# Side-chain swaps in an antibody Fv against a Nocardia alpha/beta hydrolase

The target is an alpha/beta hydrolase from Nocardia cyriacigeorgica.

Target sequence: MYFEEFDSPGALSLETAEALHDVAGRYSSTLVITANAHSVHAPLLPLCWEDLGITAGTTVTVTADSGHHPPDIEDRHALGDFVSRFRELTGPSAR

Starting Fv, with VH and VL each numbered sequentially: VH: EVQLVESGGGLVQPGGSLRLSCAASGFTSSIYLMHWVRQAPGKGLEWVASIFSRNGRTSYADSVKGRFTISADTSKNTAYLQMNSLRAEDTAVYYCARDRIYVESPGGLYLELIIIYWGQGTLVTVSS VL: DIQMTQSPSSLSASVGDRVTITCRASQSVGNSLAWYQQKPGKAPKLLIYSASSLQSGVPSRFSGSRSGTDFTLTISSLQPEDFATYYCQQYYYPPRTFGQGTKVEIK

The two are predicted to dock like this:
């Protein structure tokens, strides 16, 4: 299992949640996102993104586990891709 | 006590239409995901459609896309399945079903969409 | 879509037997796996959620386990009321998909 913890650059939206859902679907890793004491499997973000209450400065934790293309290596790639995309989509240039 | 009750099933000719209803009672959360799940005679369970109460987001199985429409009237605690262009392979018992959304865990609330509530089913027969 | 493959498709067992049903996911679903029981003419009933958590009101002879993408439902001592069809379902990545079912017959 791998994880990153970071402060979100900004709020989620339905459009952002759908993009992150698509990133999660590219890997065999199981991805979980946690904020404000709520945890969600990343593929469910389009349904539940509001429950996370993410705004600028919110502490977000993302975990990756059980990836097997190949084991351990895939989880790090999935996590990195997901977090990088998250920051891109919620950053200042994403107005 | 929570309850889901389906209605609107019956016999219809191919190409025909039916509208199914699912009346919910006893639920306290305004946030839910409602499903239609069908089961052809002697066959397994097949997910058909879902609607999320908060934003009206819908999804459909490929086998029904363009022919079926799920909708909800939250003021009446009722969901609907409009079925058009019916085919023989749509013959099934149709269940409405609803998730439990929140599961408590040691770190707070874990959002898991687990189908737990089922109605009794309503039979749709598509036959000449 | 994530495919769920159950085995066996059917089995016959005697009252008191230990029964094991397996379900394999085509990719990781984590612990987001449920088991349902369905009796003829009735709606499905949730037995197990989160791979191994027993739903309230379900007898303790039912248990679930996970090893990677392989999931197992076990009935430790089969009872006459356990005659039913059993389904697994993944709920990690949409669309949520059911296994094809395992029919348990008592003989």

All structures here are computed, so every effect on binding is a prediction rather than a measurement.

## Step 1: VH Gly107 to Glu and Gly108 to Lys

The binder bearing VH Gly107 to Glu and Gly108 to Lys is predicted to underperform the starting design, which remains the baseline. Both CDR-H3 glycines only graze target Ala37, and the variant cannot be placed reliably. Glycine allows backbone shapes that other residues resist, so the loop may need that freedom at one or both positions.

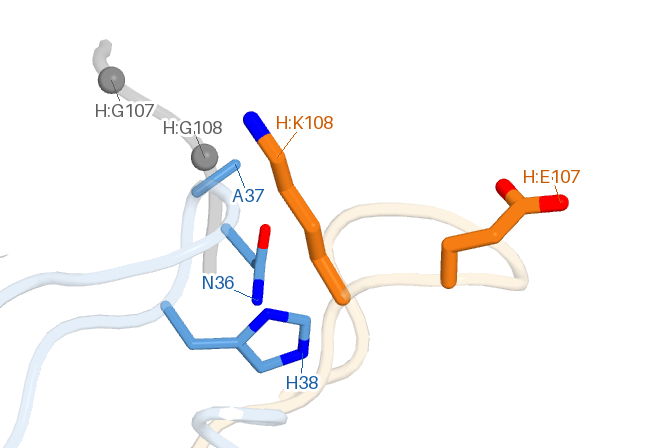
VH Gly107 to Glu and Gly108 to Lys are overlaid on the earlier pose near target Asn36, Ala37 and His38, with old side chains gray, new ones orange and target residues blue. Here and below, any dashes link polar atoms that lie close in one sampled model; the description keeps to bonds found in a majority of the models.

## Step 2: VH Arg57 to Phe

As a result of VH Arg57 to Phe, predicted affinity falls sharply, and the baseline stands. This CDR-H2 arginine forms a salt bridge with target Glu18 and rests against Pro46 and Leu47. The variant has no dependable pose. A phenyl ring can pack but cannot pair with a carboxylate, which suggests that the charge matters.

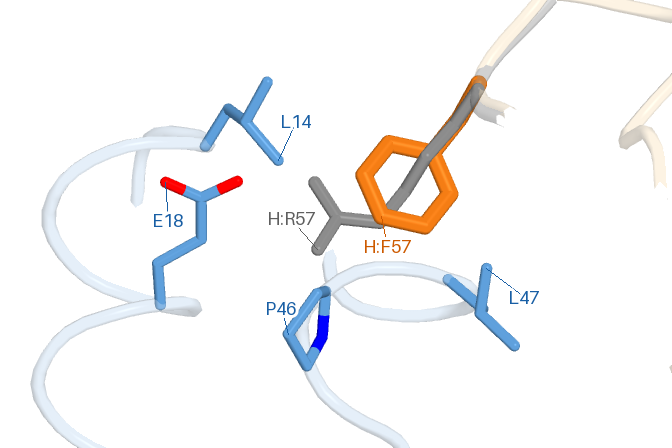
VH Arg57 to Phe is overlaid on the earlier pose beside target Leu14, Glu18, Pro46 and Leu47.

## Step 3: VH Leu109 to Ile, Leu111 to Tyr and Leu113 to Phe

For VH Leu109 to Ile, Leu111 to Tyr and Leu113 to Phe, the predicted effect on binding is favorable, and all three CDR-H3 swaps enter the baseline.

VH Ile109 keeps the backbone hydrogen bonds to target Ala37 and Ser39 and the packing against His38. VH Tyr111 retains the backbone bond to target Ser39 and the contacts with Val40 and Asp51, while also reaching His38 and Cys48. VH Phe113 trades target Leu44 for Leu47 and Cys48. Nearby, VH Tyr110 loses touch with target Val32. The larger rings plausibly cover this surface more fully, though no single swap can take the credit.

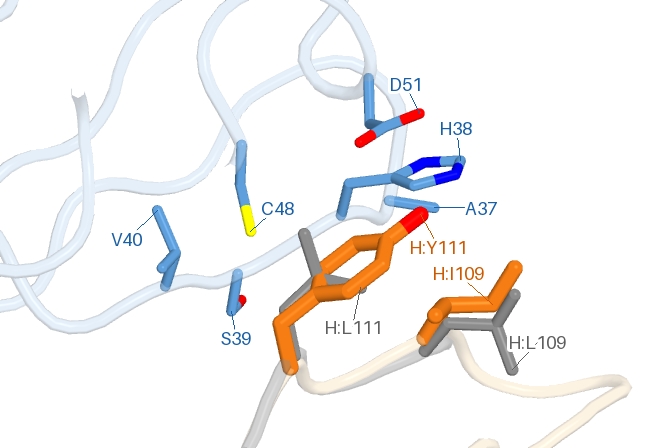
VH Leu111 to Tyr and Leu109 to Ile appear with target Ala37 through Val40, Cys48 and Asp51.

## Step 4: VH Ile31 to Phe and Tyr111 to Arg

The binder carrying VH Ile31 to Phe and Tyr111 to Arg is predicted to trail the baseline and is dropped. VH Ile31, in CDR-H1, has no lasting target contact, whereas VH Tyr111 lies against target His38, Val40, Cys48 and Asp51. Arginine could in principle pair with that aspartate, but no convincing pose emerges. Losing the ring's packing is one possible cause.

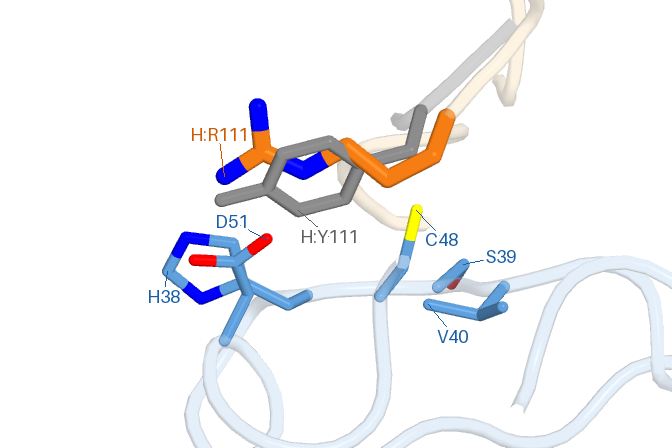
VH Tyr111 to Arg is shown among target His38, Val40, Cys48 and Asp51.

## Step 5: VH Tyr111 to Phe and VL Tyr92 to Trp

With VH Tyr111 to Phe and VL Tyr92 to Trp, computed affinity drops steeply, and neither swap is kept. VL Tyr92, in CDR-L3, nestles against target Thr30, His41 and Pro43 and hydrogen-bonds to the backbone of target Leu31. Tryptophan is bulkier and lacks the hydroxyl, so it may fit poorly. However, the VH ring loses its hydroxyl too, and the variant's placement is uncertain.

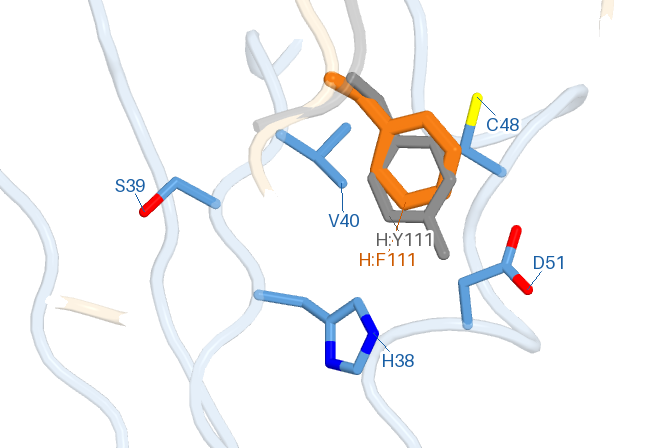
VH Tyr111 to Phe is drawn with target His38, Val40, Cys48 and Asp51.

## Step 6: VH Leu33 to Ile and VL Ser28 to Tyr

The modelled effect of VH Leu33 to Ile and VL Ser28 to Tyr is strongly unfavorable, leaving the baseline unchanged. VH Leu33, in CDR-H1, only brushes target Leu47, while VL Ser28, in CDR-L1, hydrogen-bonds to target Thr30. Tyrosine may be too long to reproduce that bond, although there is no trustworthy pose to confirm it.

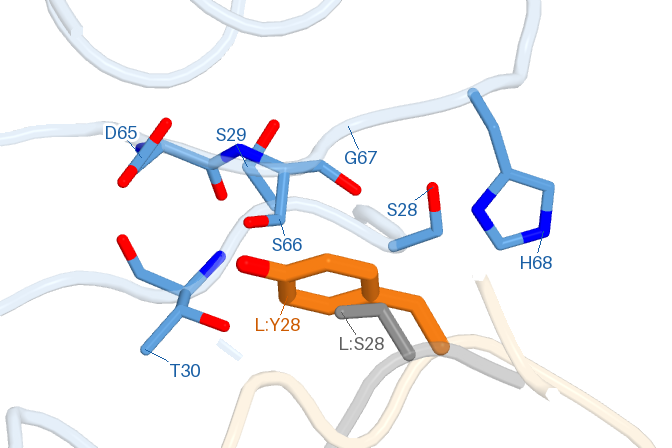
VL Ser28 to Tyr is overlaid on the earlier pose near target Ser29, Thr30 and Ser66.

## Step 7: VH Ile109 to Ser and VL Tyr92 to Ile

The binder bearing VH Ile109 to Ser and VL Tyr92 to Ile is predicted to fall far short of the baseline and is set aside. Its position on the target is unresolved. Serine could keep the backbone bonds of VH Ile109 but offers target His38 less surface. Isoleucine cannot supply the side-chain hydrogen bond from VL Tyr92 to target Leu31. Either loss could contribute.

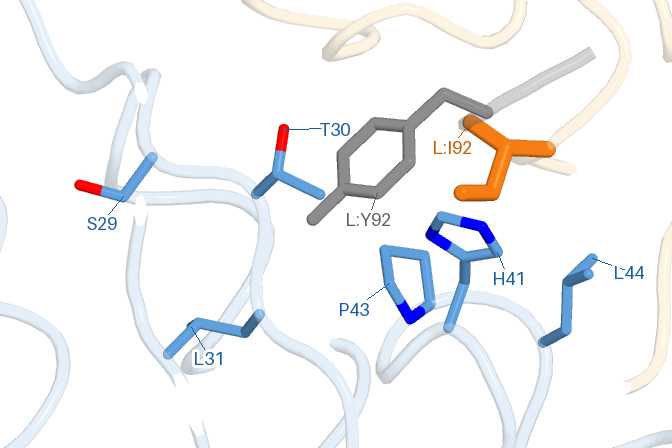
VL Tyr92 to Ile appears beside target Thr30, Leu31, His41 and Pro43.

## Step 8: VH Gly108 to Pro, VL Tyr92 to Arg and VL Pro94 to Arg

As a result of VH Gly108 to Pro, VL Tyr92 to Arg and VL Pro94 to Arg, expected affinity decreases greatly, so the baseline stays. Beforehand, VH Gly108 skims target Ala37, VL Tyr92 bonds to target Leu31, and VL Pro94 leans on target His21. No reliable complex results. Adding one proline and removing another may reshape both CDR3 loops, on top of sacrificing the tyrosine's contacts.

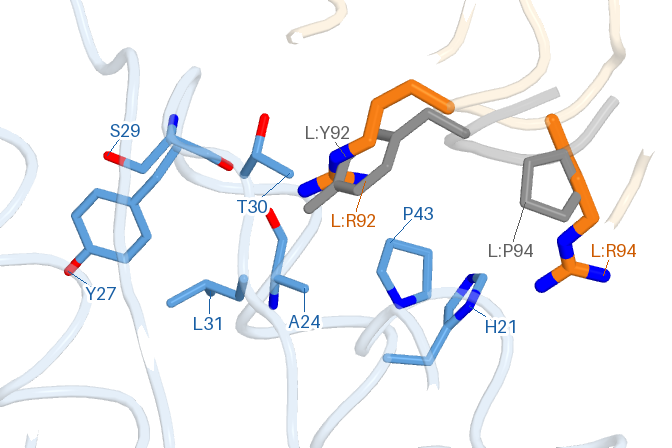
VL Tyr92 to Arg and Pro94 to Arg are overlaid on the earlier pose near target His21, Thr30, Leu31 and Pro43.

## Step 9: VH Ile109 to Leu, Tyr111 to Leu and Phe113 to Ser

For VH Ile109 to Leu, Tyr111 to Leu and Phe113 to Ser, the predicted effect is highly unfavorable, and none is retained. Two swaps restore starting residues, and the third puts a small polar group where a ring covers target Leu47 and Cys48. Reduced hydrophobic packing is a reasonable inference, though the variant has no well-defined pose.

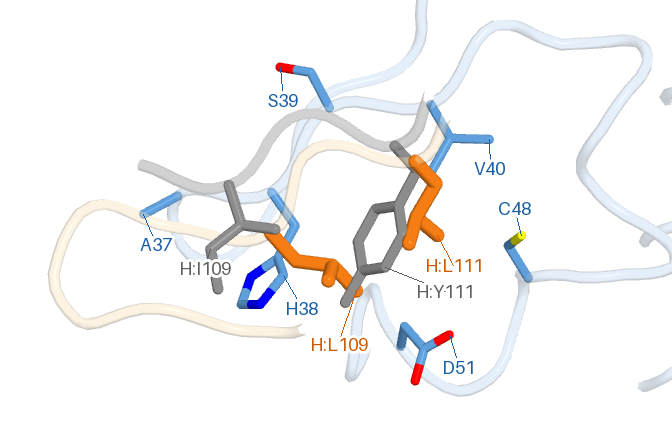
VH Tyr111 to Leu and Ile109 to Leu are shown with target Ala37 through Val40, Cys48 and Asp51.

## Step 10: VH Tyr110 to Phe

The binder bearing VH Tyr110 to Phe is predicted to outperform the baseline by a wide margin and replaces it. The CDR-H3 tyrosine packs only against target Ser39, whereas phenylalanine engages target Val32, Ser39, Val40 and His41. Its neighbor, VH Tyr111, also gains a hydrogen bond to target His38.

This swap isolates a single hydroxyl. Burying a polar group without a good partner is costly, so removing it probably lets the ring settle closer to the valines on the target's strands.

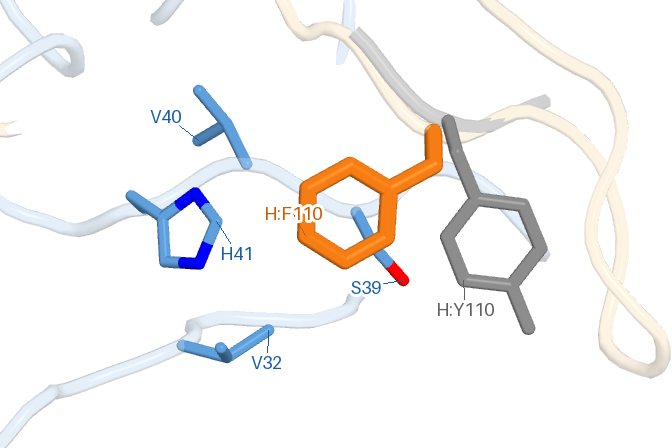
VH Tyr110 to Phe is drawn against target Val32, Ser39, Val40 and His41.

## Step 11: VH Leu33 to Thr and Phe52 to Trp

Following VH Leu33 to Thr and Phe52 to Trp, computed affinity increases, and both join the baseline. Both old side chains contact target Leu47. Afterward, VH Trp52 in CDR-H2 keeps that contact, VH Thr33 has no persistent one, and VH Phe113 additionally reaches target Leu44. The smaller threonine may make room for the larger indole, but neither swap is tested alone.

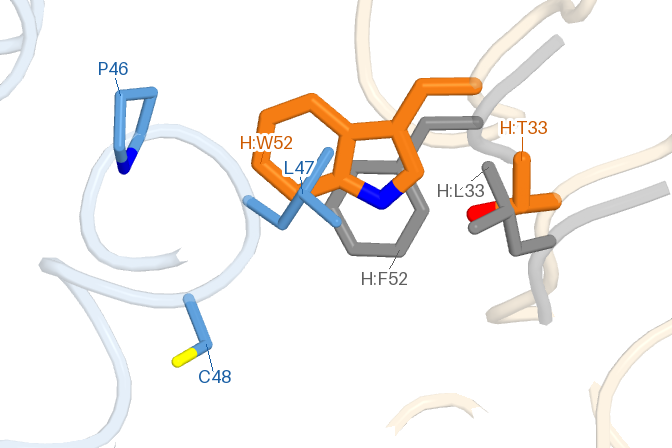
VH Phe52 to Trp and Leu33 to Thr appear near target Pro46, Leu47 and Cys48.

## Step 12: VH Arg54 to His, VL Ser28 to Asn and VL Tyr92 to Val

The modelled effect of VH Arg54 to His, VL Ser28 to Asn and VL Tyr92 to Val is very unfavorable, and the baseline holds. In CDR-H2, histidine loses the arginine's salt bridges to target Glu50 and Asp51. VL Asn28 gives up target Thr30 and Ser66, merely grazing His21 and Asp22. VL Val92 meets target Pro46 in place of the tyrosine's packing and its bonds to the backbone of target Ser29 and Leu31.

The binder also shifts, breaking the links from VH Arg57 to target Glu18, VL Ser32 to target His41 and VL Tyr93 to target His21. These polar contacts seem to set its orientation together.

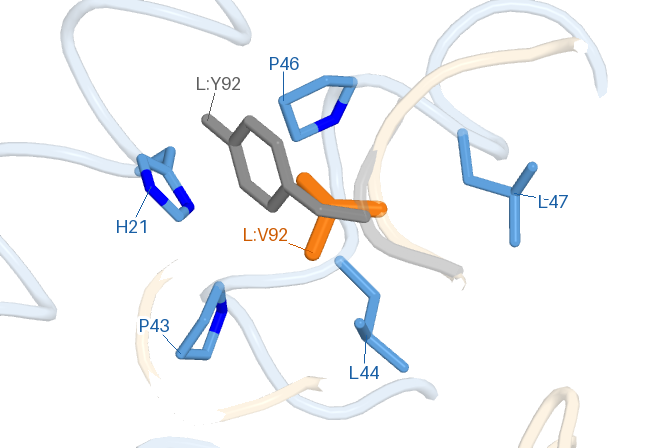
VL Tyr92 to Val is shown near target Pro43, Leu44 and Pro46, with the old binder overlaid on the new pose.

## Step 13: VH Gly108 to Asp, VL Ser28 to Thr and VL Ser32 to Asn

The binder with VH Gly108 to Asp, VL Ser28 to Thr and VL Ser32 to Asn is predicted to do much worse than the baseline and is discarded. VH Asp108 still just skims target Ala37, but the CDR-L1 serines' hydrogen bonds to target Thr30 and His41 give way to glancing contacts. The pose moves, separating VH Arg54 from target Glu50, VH Phe110 from target Val40 and VL Tyr92 from target Ser29. Even modestly larger polar residues may upset the geometry here.

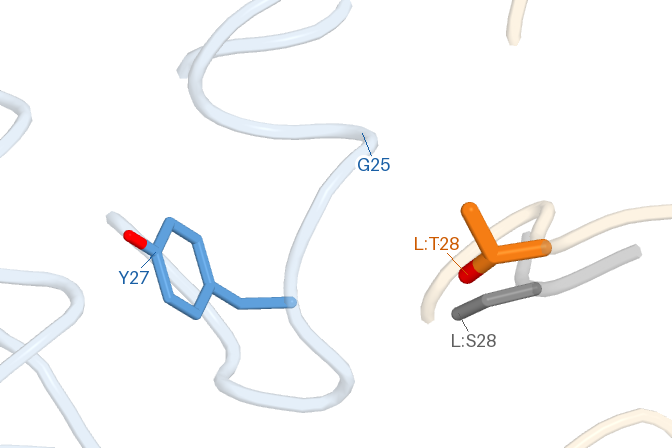
VL Ser28 to Thr is shown near target Gly25 and Tyr27, with the old binder overlaid on the new pose.

## Step 14: VH Tyr111 to Ile and VL Tyr91 to Phe

As a result of VH Tyr111 to Ile and VL Tyr91 to Phe, predicted affinity decreases, so both tyrosines stay. VH Ile111 keeps the same packing partners and backbone bond but loses the hydrogen bond to target His38. Either ring at VL position 91, in CDR-L3, only brushes target Leu44. The missing bond is therefore the likelier explanation.

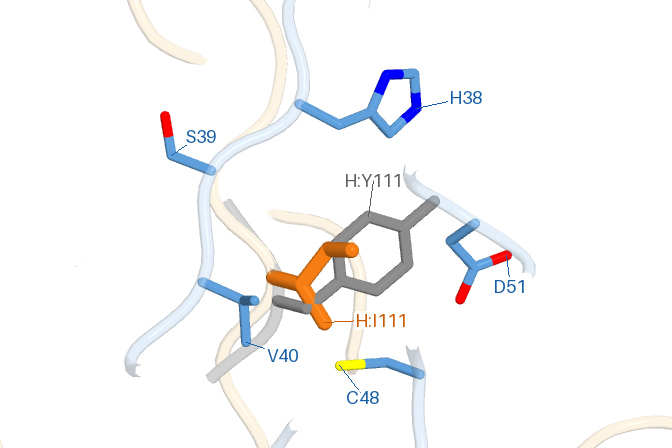
VH Tyr111 to Ile appears among target His38, Ser39, Val40, Cys48 and Asp51.

## Step 15: VL Tyr93 to Trp

For VL Tyr93 to Trp, the computed effect on binding is unfavorable, and the swap is not kept. The new CDR-L3 ring still contacts target Gly25 and Pro43 and adds Ala24, but neither bonds to nor packs against His21. VL Ser28 gains a bond to the backbone of target Ser28. Meanwhile, VH Phe110 loses target Val40, and VL Ser32 and Tyr92 lose their bonds to target His41 and Ser29, respectively. The bulkier ring appears to disturb more than it adds.

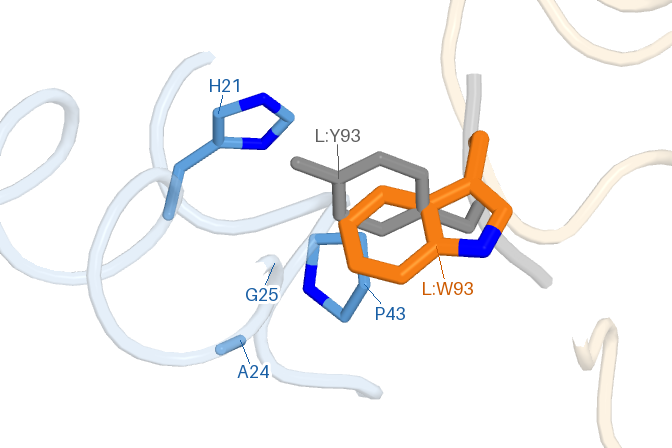
VL Tyr93 to Trp is drawn with target His21, Ala24, Gly25 and Pro43.

## The resulting design

The best design is the baseline from step 11, predicted to bind far better than the start. It carries VH Thr33, Trp52, Ile109, Phe110, Tyr111 and Phe113, with VL unchanged.

Final sequence: VH: EVQLVESGGGLVQPGGSLRLSCAASGFTSSIYTMHWVRQAPGKGLEWVASIWSRNGRTSYADSVKGRFTISADTSKNTAYLQMNSLRAEDTAVYYCARDRIYVESPGGIFYEFIIIYWGQGTLVTVSS VL: DIQMTQSPSSLSASVGDRVTITCRASQSVGNSLAWYQQKPGKAPKLLIYSASSLQSGVPSRFSGSRSGTDFTLTISSLQPEDFATYYCQQYYYPPRTFGQGTKVEIK

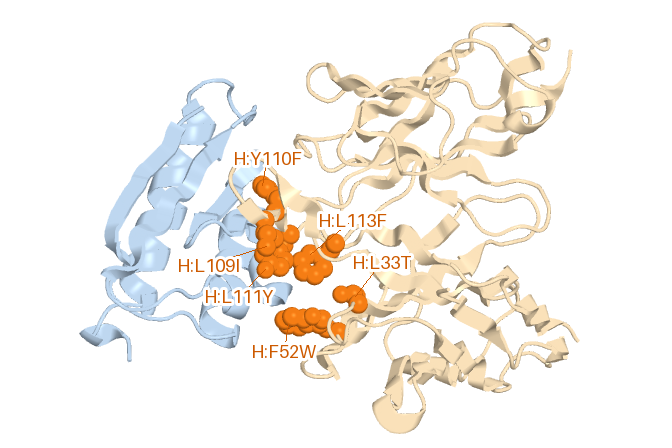
The whole final complex shows the target in pale blue and the binder in pale orange, with side chains that differ from the start as orange spheres.

## What this target wants from a binder

The predictions favor a CDR-H3 whose backbone pairs with target Ala37 and Ser39 and whose side chains cover the adjoining surface. The clearest preference is Phe over Tyr at VH position 110. VH Ile109, Tyr111 and Phe113 are favored as a group, with the tyrosine bonding to target His38. VH Trp52, against target Leu47, is favored together with VH Thr33.

Around this core, the predictions favor keeping VH Arg54 and Arg57 opposite the target's acidic residues, small serines at VL positions 28 and 32, and tyrosines that both pack and hydrogen-bond at VL positions 92 and 93. Of these, only VH Arg57 and VL Tyr93 are tested alone. Designs that remove those charges, enlarge those serines, replace those tyrosines or substitute the CDR-H3 glycines are all predicted to bind less well.